# A minibinder against a Streptomyces carrier domain

The target was a carrier domain-containing protein from Streptomyces, possibly a single domain of it. Its site combined aromatic and charged side chains on short helices with polar residues in adjoining loops.

Target sequence: MDTPQAAHDRDIAWRIGRQVRSLLAVPDALTDDELAWADLFDHGLTSKEALVLVAWLKDEFGVNVQPRVVWGDPYVAALTELVASGGNGR

Starting minibinder, 91 residues: SAREYARAIRRNLRESGRLHGELLAAIRSARNPEVREILILYADYAQDSVREYARRFRRAGSERALRRIAVKAEQLRRLSRRVLREMAAED

Every structure and binding verdict here came from computation rather than measurement.

The binder's helix 2 laid L41, Y42 and Y45 against target W71, with acidic residues reaching target R68 and K48. Helix 3 ran from target G72 and Y75, past F41, to S47 and K48. Each step made replacements in the incumbent, the best design so far, and was judged against it. Replacements always refer to the binder.

## Helix 2 and target R68

The predicted binding call for the first step, L41W+D48E, was a large loss. Binder L41 had rested on target W71, and binder D48 had formed a salt bridge with target R68. The variant could not be placed reliably, so crowding by tryptophan and a misplaced, longer acid were only possible causes.

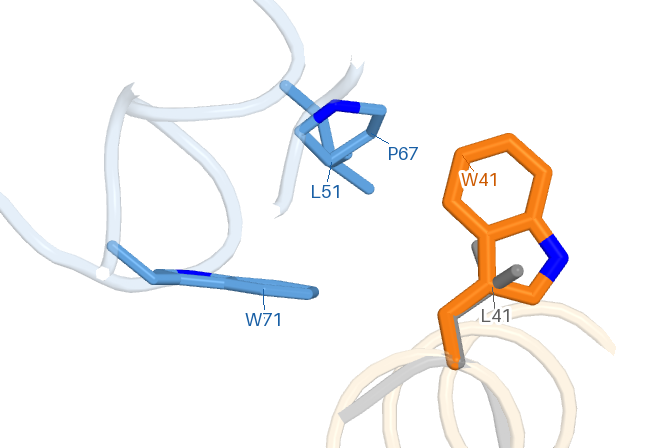
L41W near target L51, P67 and W71, with the old side chain gray, the new one orange and target residues blue. Throughout, dashed lines are the polar contacts of just the one model drawn; the description keeps to bonds found in a majority of the models.

Predicted affinity for D44T+R78Q fell steeply. Binder D44 had paired with target R68, and binder R78 with target D42. Neither neutral replacement held a lasting contact, and binder D48 also lost its bridge to R68, suggesting that these charge pairs helped secure the interface.

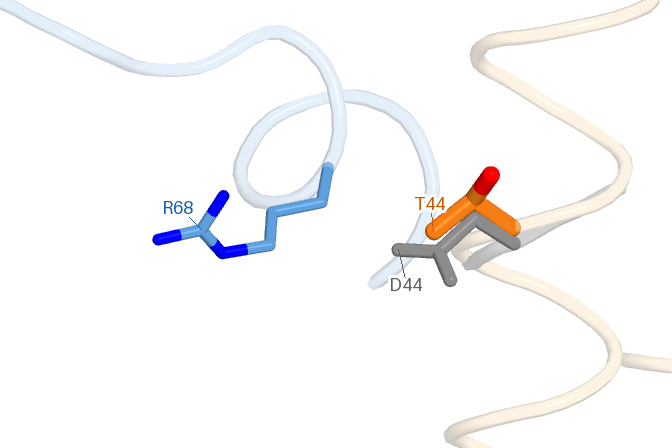
D44T beside target R68.

E34D+Y45R+L79Y merited a look because it severely impaired modelled binding. It shortened the acid paired with target K48, put a cation where tyrosine had lain against target R68, W71 and G72, and enlarged the leucine touching target F41 and W71. Repulsion from R68 was plausible, but no dependable pose emerged to show it.

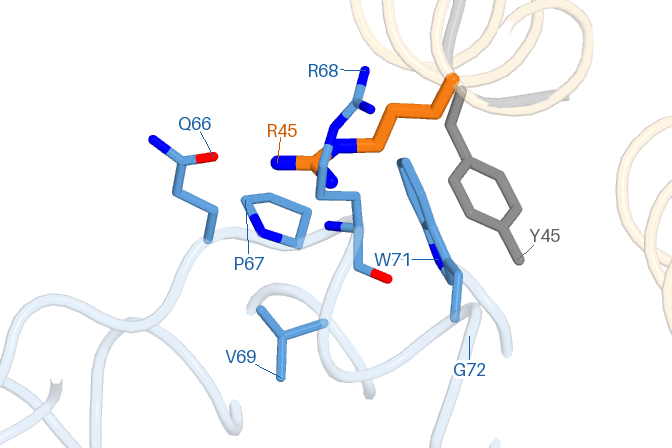
Y45R, laid onto the earlier design's pose, near target R68, W71 and G72.

## Helix 3 and the polar edges

With Q75I+M87S+E90I, the predicted call was much weaker than the incumbent's. Binder Q75 had hydrogen-bonded to target Y75, binder E90 had paired with target K48, and binder M87 had only grazed target S47. Isoleucine could supply neither polar interaction, a possible reason why the binding mode became uncertain.

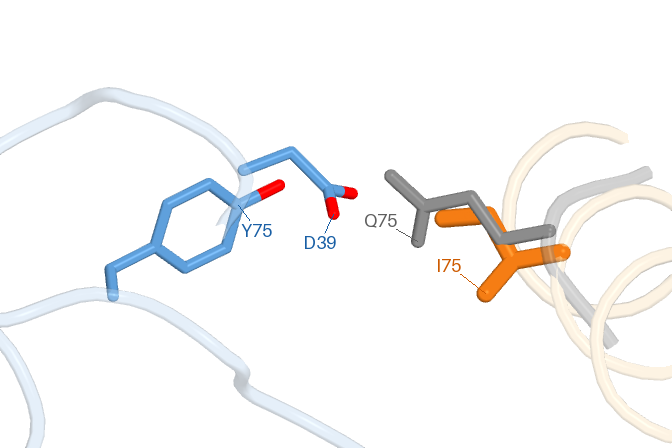
Q75I near target D39 and Y75.

The computed verdict on L79I+E86D+M87P was a heavy loss. Binder E86 had lain against target T46 and hydrogen-bonded to both backbone and side chain of target S47. Aspartate may have fallen short, proline may have bent helix 3, or isoleucine may have fitted target F41 and W71 poorly. Without a credible pose, these explanations could not be separated.

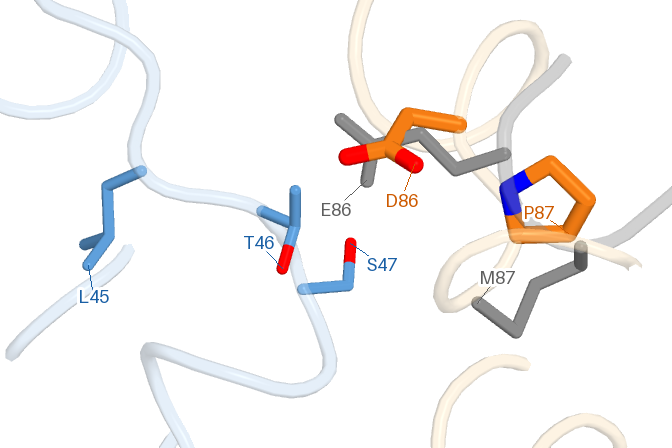
E86D and M87P near target L45, T46 and S47.

## The surface around target W71 and G72

Expected affinity for Y45E+E86P dropped sharply. The replacements removed the ring covering target R68, W71 and G72 and the glutamate holding target S47. Proline also lacks the amide hydrogen that a regular helix needs. The variant found no trustworthy placement.

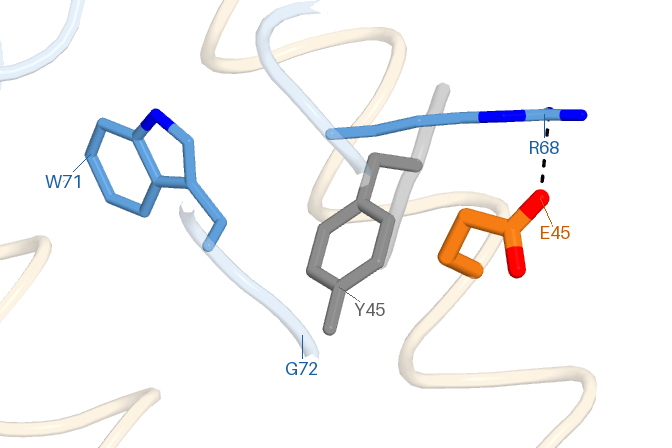
Y45E near target R68, W71 and G72.

Y45F+S49A drew attention because it improved predicted binding, and it became the incumbent. Binder F45 covered target R68, W71 and G72 as tyrosine had, so the hydroxyl appeared dispensable. Neither serine nor alanine at binder position 49 held a contact with the target. A less polar ring or alanine's preference for helices may have helped, but the contacts did not settle it.

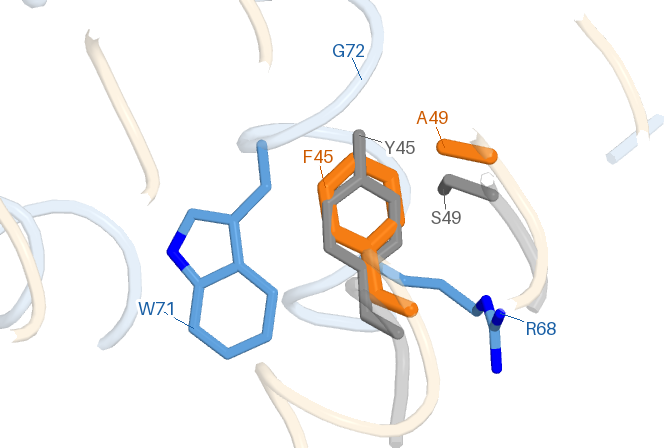
Y45F and S49A, with target R68, W71 and G72.

Against this new incumbent, K72V+V83L received a far weaker predicted call. Binder K72 had hydrogen-bonded to the backbone of target G72 and paired with target D73, neither of which valine's side chain could do. Leucine added bulk where binder V83 had brushed target S47. The pose was too uncertain to assign blame.

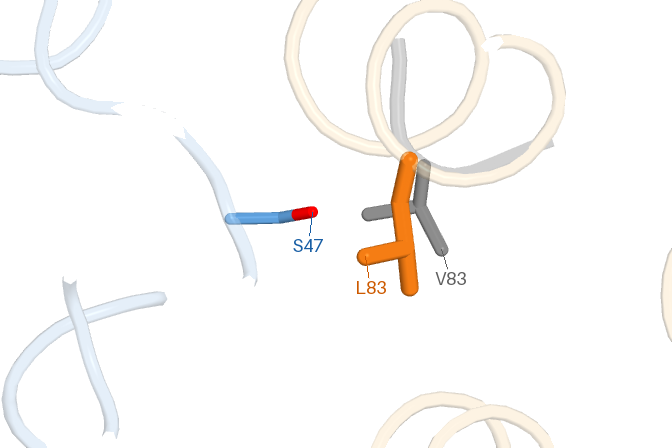
V83L, laid onto the earlier design's pose, beside target S47.

The predicted result for K72S+Q75M+E90K was a large loss. Serine removed the charge facing target D73, methionine gave up glutamine's hydrogen bonds to target D39 and Y75, and lysine brought a like charge toward target K48. Any of these could have contributed, and no reliable complex was obtained.

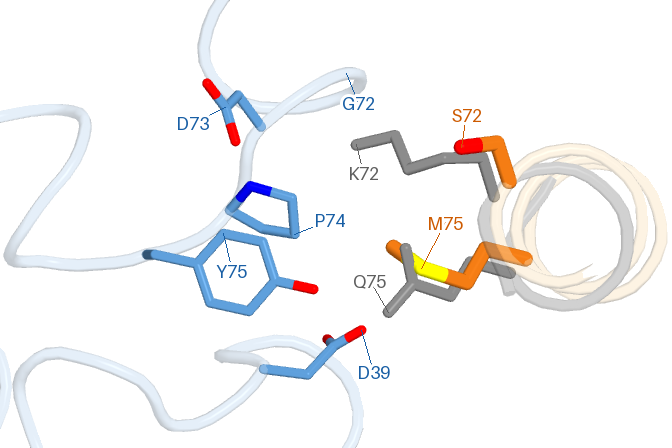
Q75M and K72S near target D39, G72, D73 and Y75.

## Target F41 and its polar neighbours

Modelled affinity for L41F+R82E went down steeply. The binder's new phenylalanine still met target W71, but E82 lost arginine's packing against target F41, and binder Q75 lost its hydrogen bond to target Y75. Glutamate was probably ill suited to a spot near the acidic target D42.

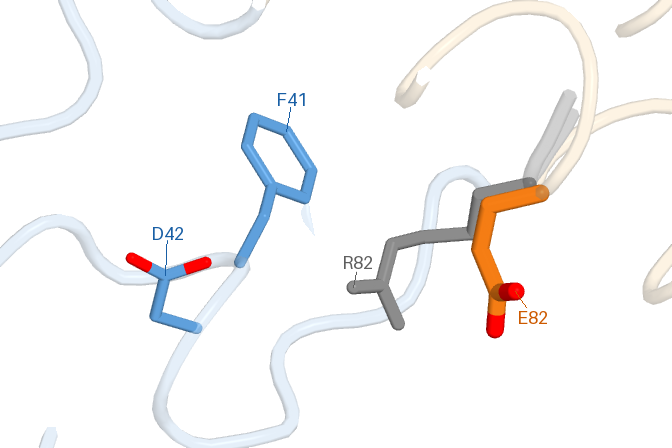
R82E near target F41 and D42.

E34D+E86W+E90Q was notable for badly impairing predicted binding. Binder E34 had only skimmed target K48 in the incumbent. The other replacements exchanged the hydrogen-bonding partner of target S47 for a bulky ring and neutralised the salt-bridge partner of K48. Those seemed likelier causes, although the variant's placement was unresolved.

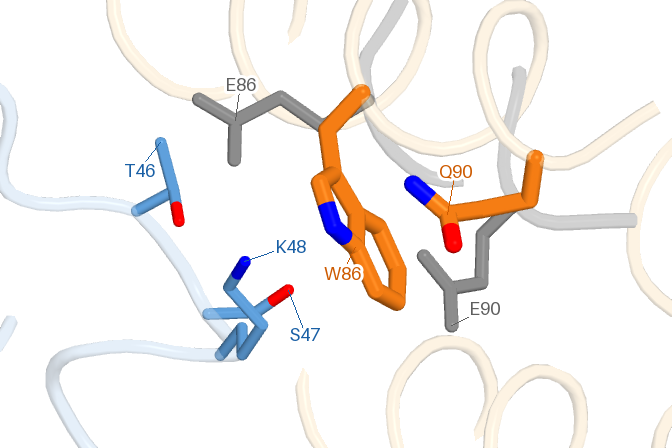
E86W and E90Q near target T46, S47 and K48.

For Q75H+R82E, the computed call was weaker than the incumbent's. Binder H75 kept a hydrogen bond to target D39 and exchanged the one to target Y75 for a bond to the W71 backbone and packing on P74. Binder E82 again made no lasting contact. Its presence in both this loss and the L41F+R82E loss cast suspicion on it, though it was never tested alone.

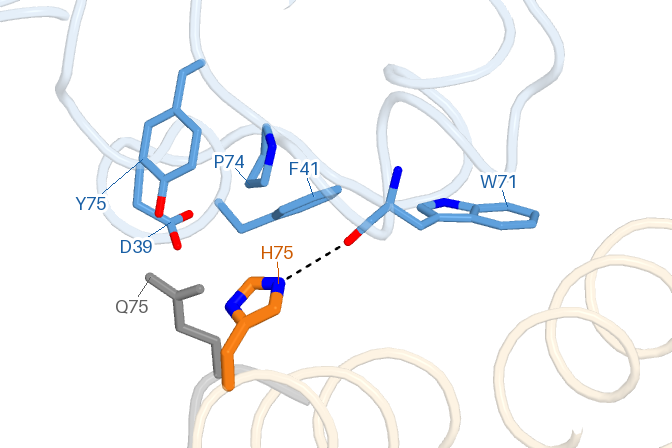
Q75H among target D39, F41, W71, P74 and Y75.

The predicted binding call for L79F+R82L+E90Y was a large loss. Binder F79 still touched target F41 and W71, but L82 disengaged, and Y90 merely lay against target K48 where glutamate had formed a salt bridge. Binder Q75 gained packing on target F41 and P74, and binder R78 a bridge to target D39, apparently without compensating.

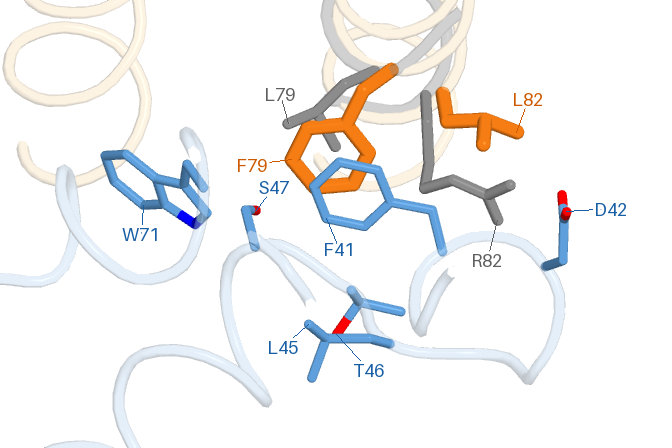
L79F and R82L near target F41, D42, T46 and W71.

## Target S47 and the flanking loops

Predicted affinity for H20Y+Y42F+V83T went up, and this variant became the incumbent. Binder position 20, in helix 1, remained out of steady contact, while F42 met target W71 as tyrosine had. Threonine, similar to valine in shape but bearing a hydroxyl, packed against target S47 and hydrogen-bonded to it, as binder E86 gave up its bond to that side chain. The new contact was a plausible contributor, though not isolated.

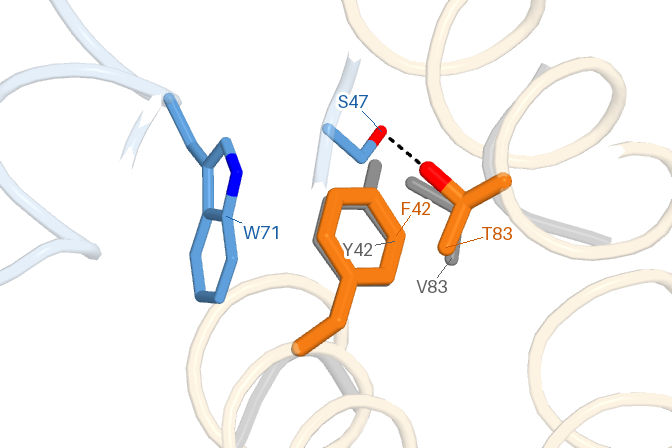
Y42F and V83T with target W71 and S47.

Q75N+E86A deserved a look because it greatly impaired expected binding. Binder N75 kept target D39 and touched target F41 but lost Y75, while A86 abandoned target T46 and the S47 backbone. Binder L79 and R82 picked up T46, yet binder I38 left target K48 and binder K72 lost its bridge to target D73. The shorter side chains seemed to have let the interface shift.

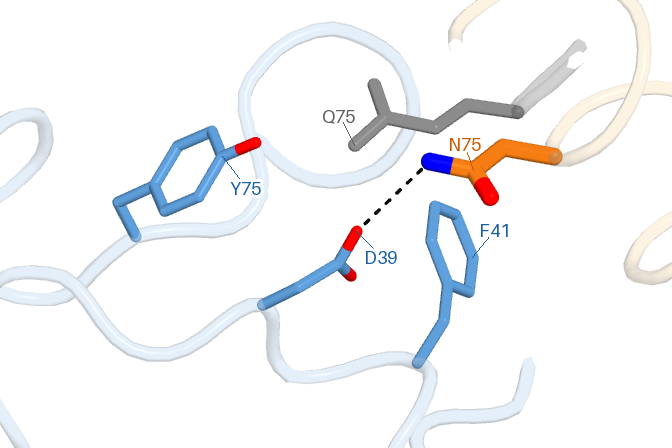
Q75N near target D39, F41 and Y75.

With F42Y+K72R+T83V, the predicted call weakened relative to the incumbent. Binder R72 reproduced lysine's contacts with target G72 and D73, and Y42 still met target W71. Valine only brushed target S47, whose side chain returned to binder E86, and binder Q75 lost target D39. Since two replacements reversed part of the earlier gain, the result supported F42, T83 or both, although arginine could also have carried a cost.

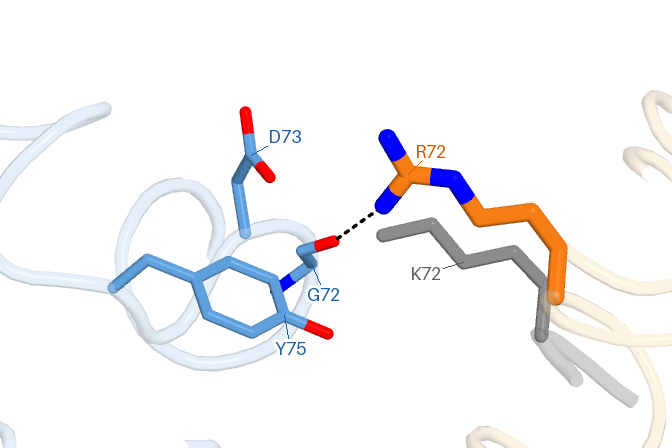
K72R near target G72, D73 and Y75.

## The whole interface

The best design carried Y45F+S49A and H20Y+Y42F+V83T. Its predicted binding was far better than the starting design's, and its interface was modelled with confidence.

Final sequence: SAREYARAIRRNLRESGRLYGELLAAIRSARNPEVREILILFADFAQDAVREYARRFRRAGSERALRRIAVKAEQLRRLSRRTLREMAAED

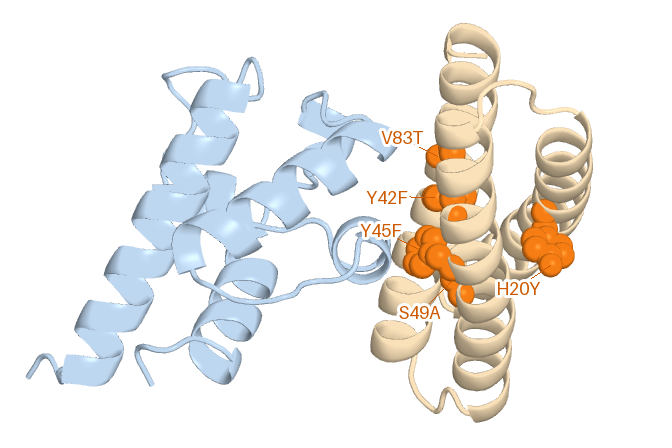
The final complex, with the target pale blue, the binder pale orange and side chains that differ from the start as orange spheres.

The predictions favored a nonpolar centre: binder L41, F42, F45 and L79 around target W71, with L79 also on target F41 and binder I38 on target K48 and L51. Around it they favored matched charges, with binder D44 and D48 facing target R68, binder K72 facing target D73, binder R78 facing target D42, and binder E90 facing target K48. Binder R82 supplied a long side chain that lay on target F41 and hydrogen-bonded to its backbone. At the polar edges, the preferred design had binder Q75 reaching target D39 and Y75, with a small hydroxyl at binder 83 and glutamate at 86 holding target S47.

The predictions disfavored variants that removed or reversed these charges, shortened Q75 or E86, put aromatic bulk at binder 41 or 79, placed a charge at 45, or introduced proline into helix 3. Because every step combined replacements, these preferences applied more firmly to the combinations than to any single residue.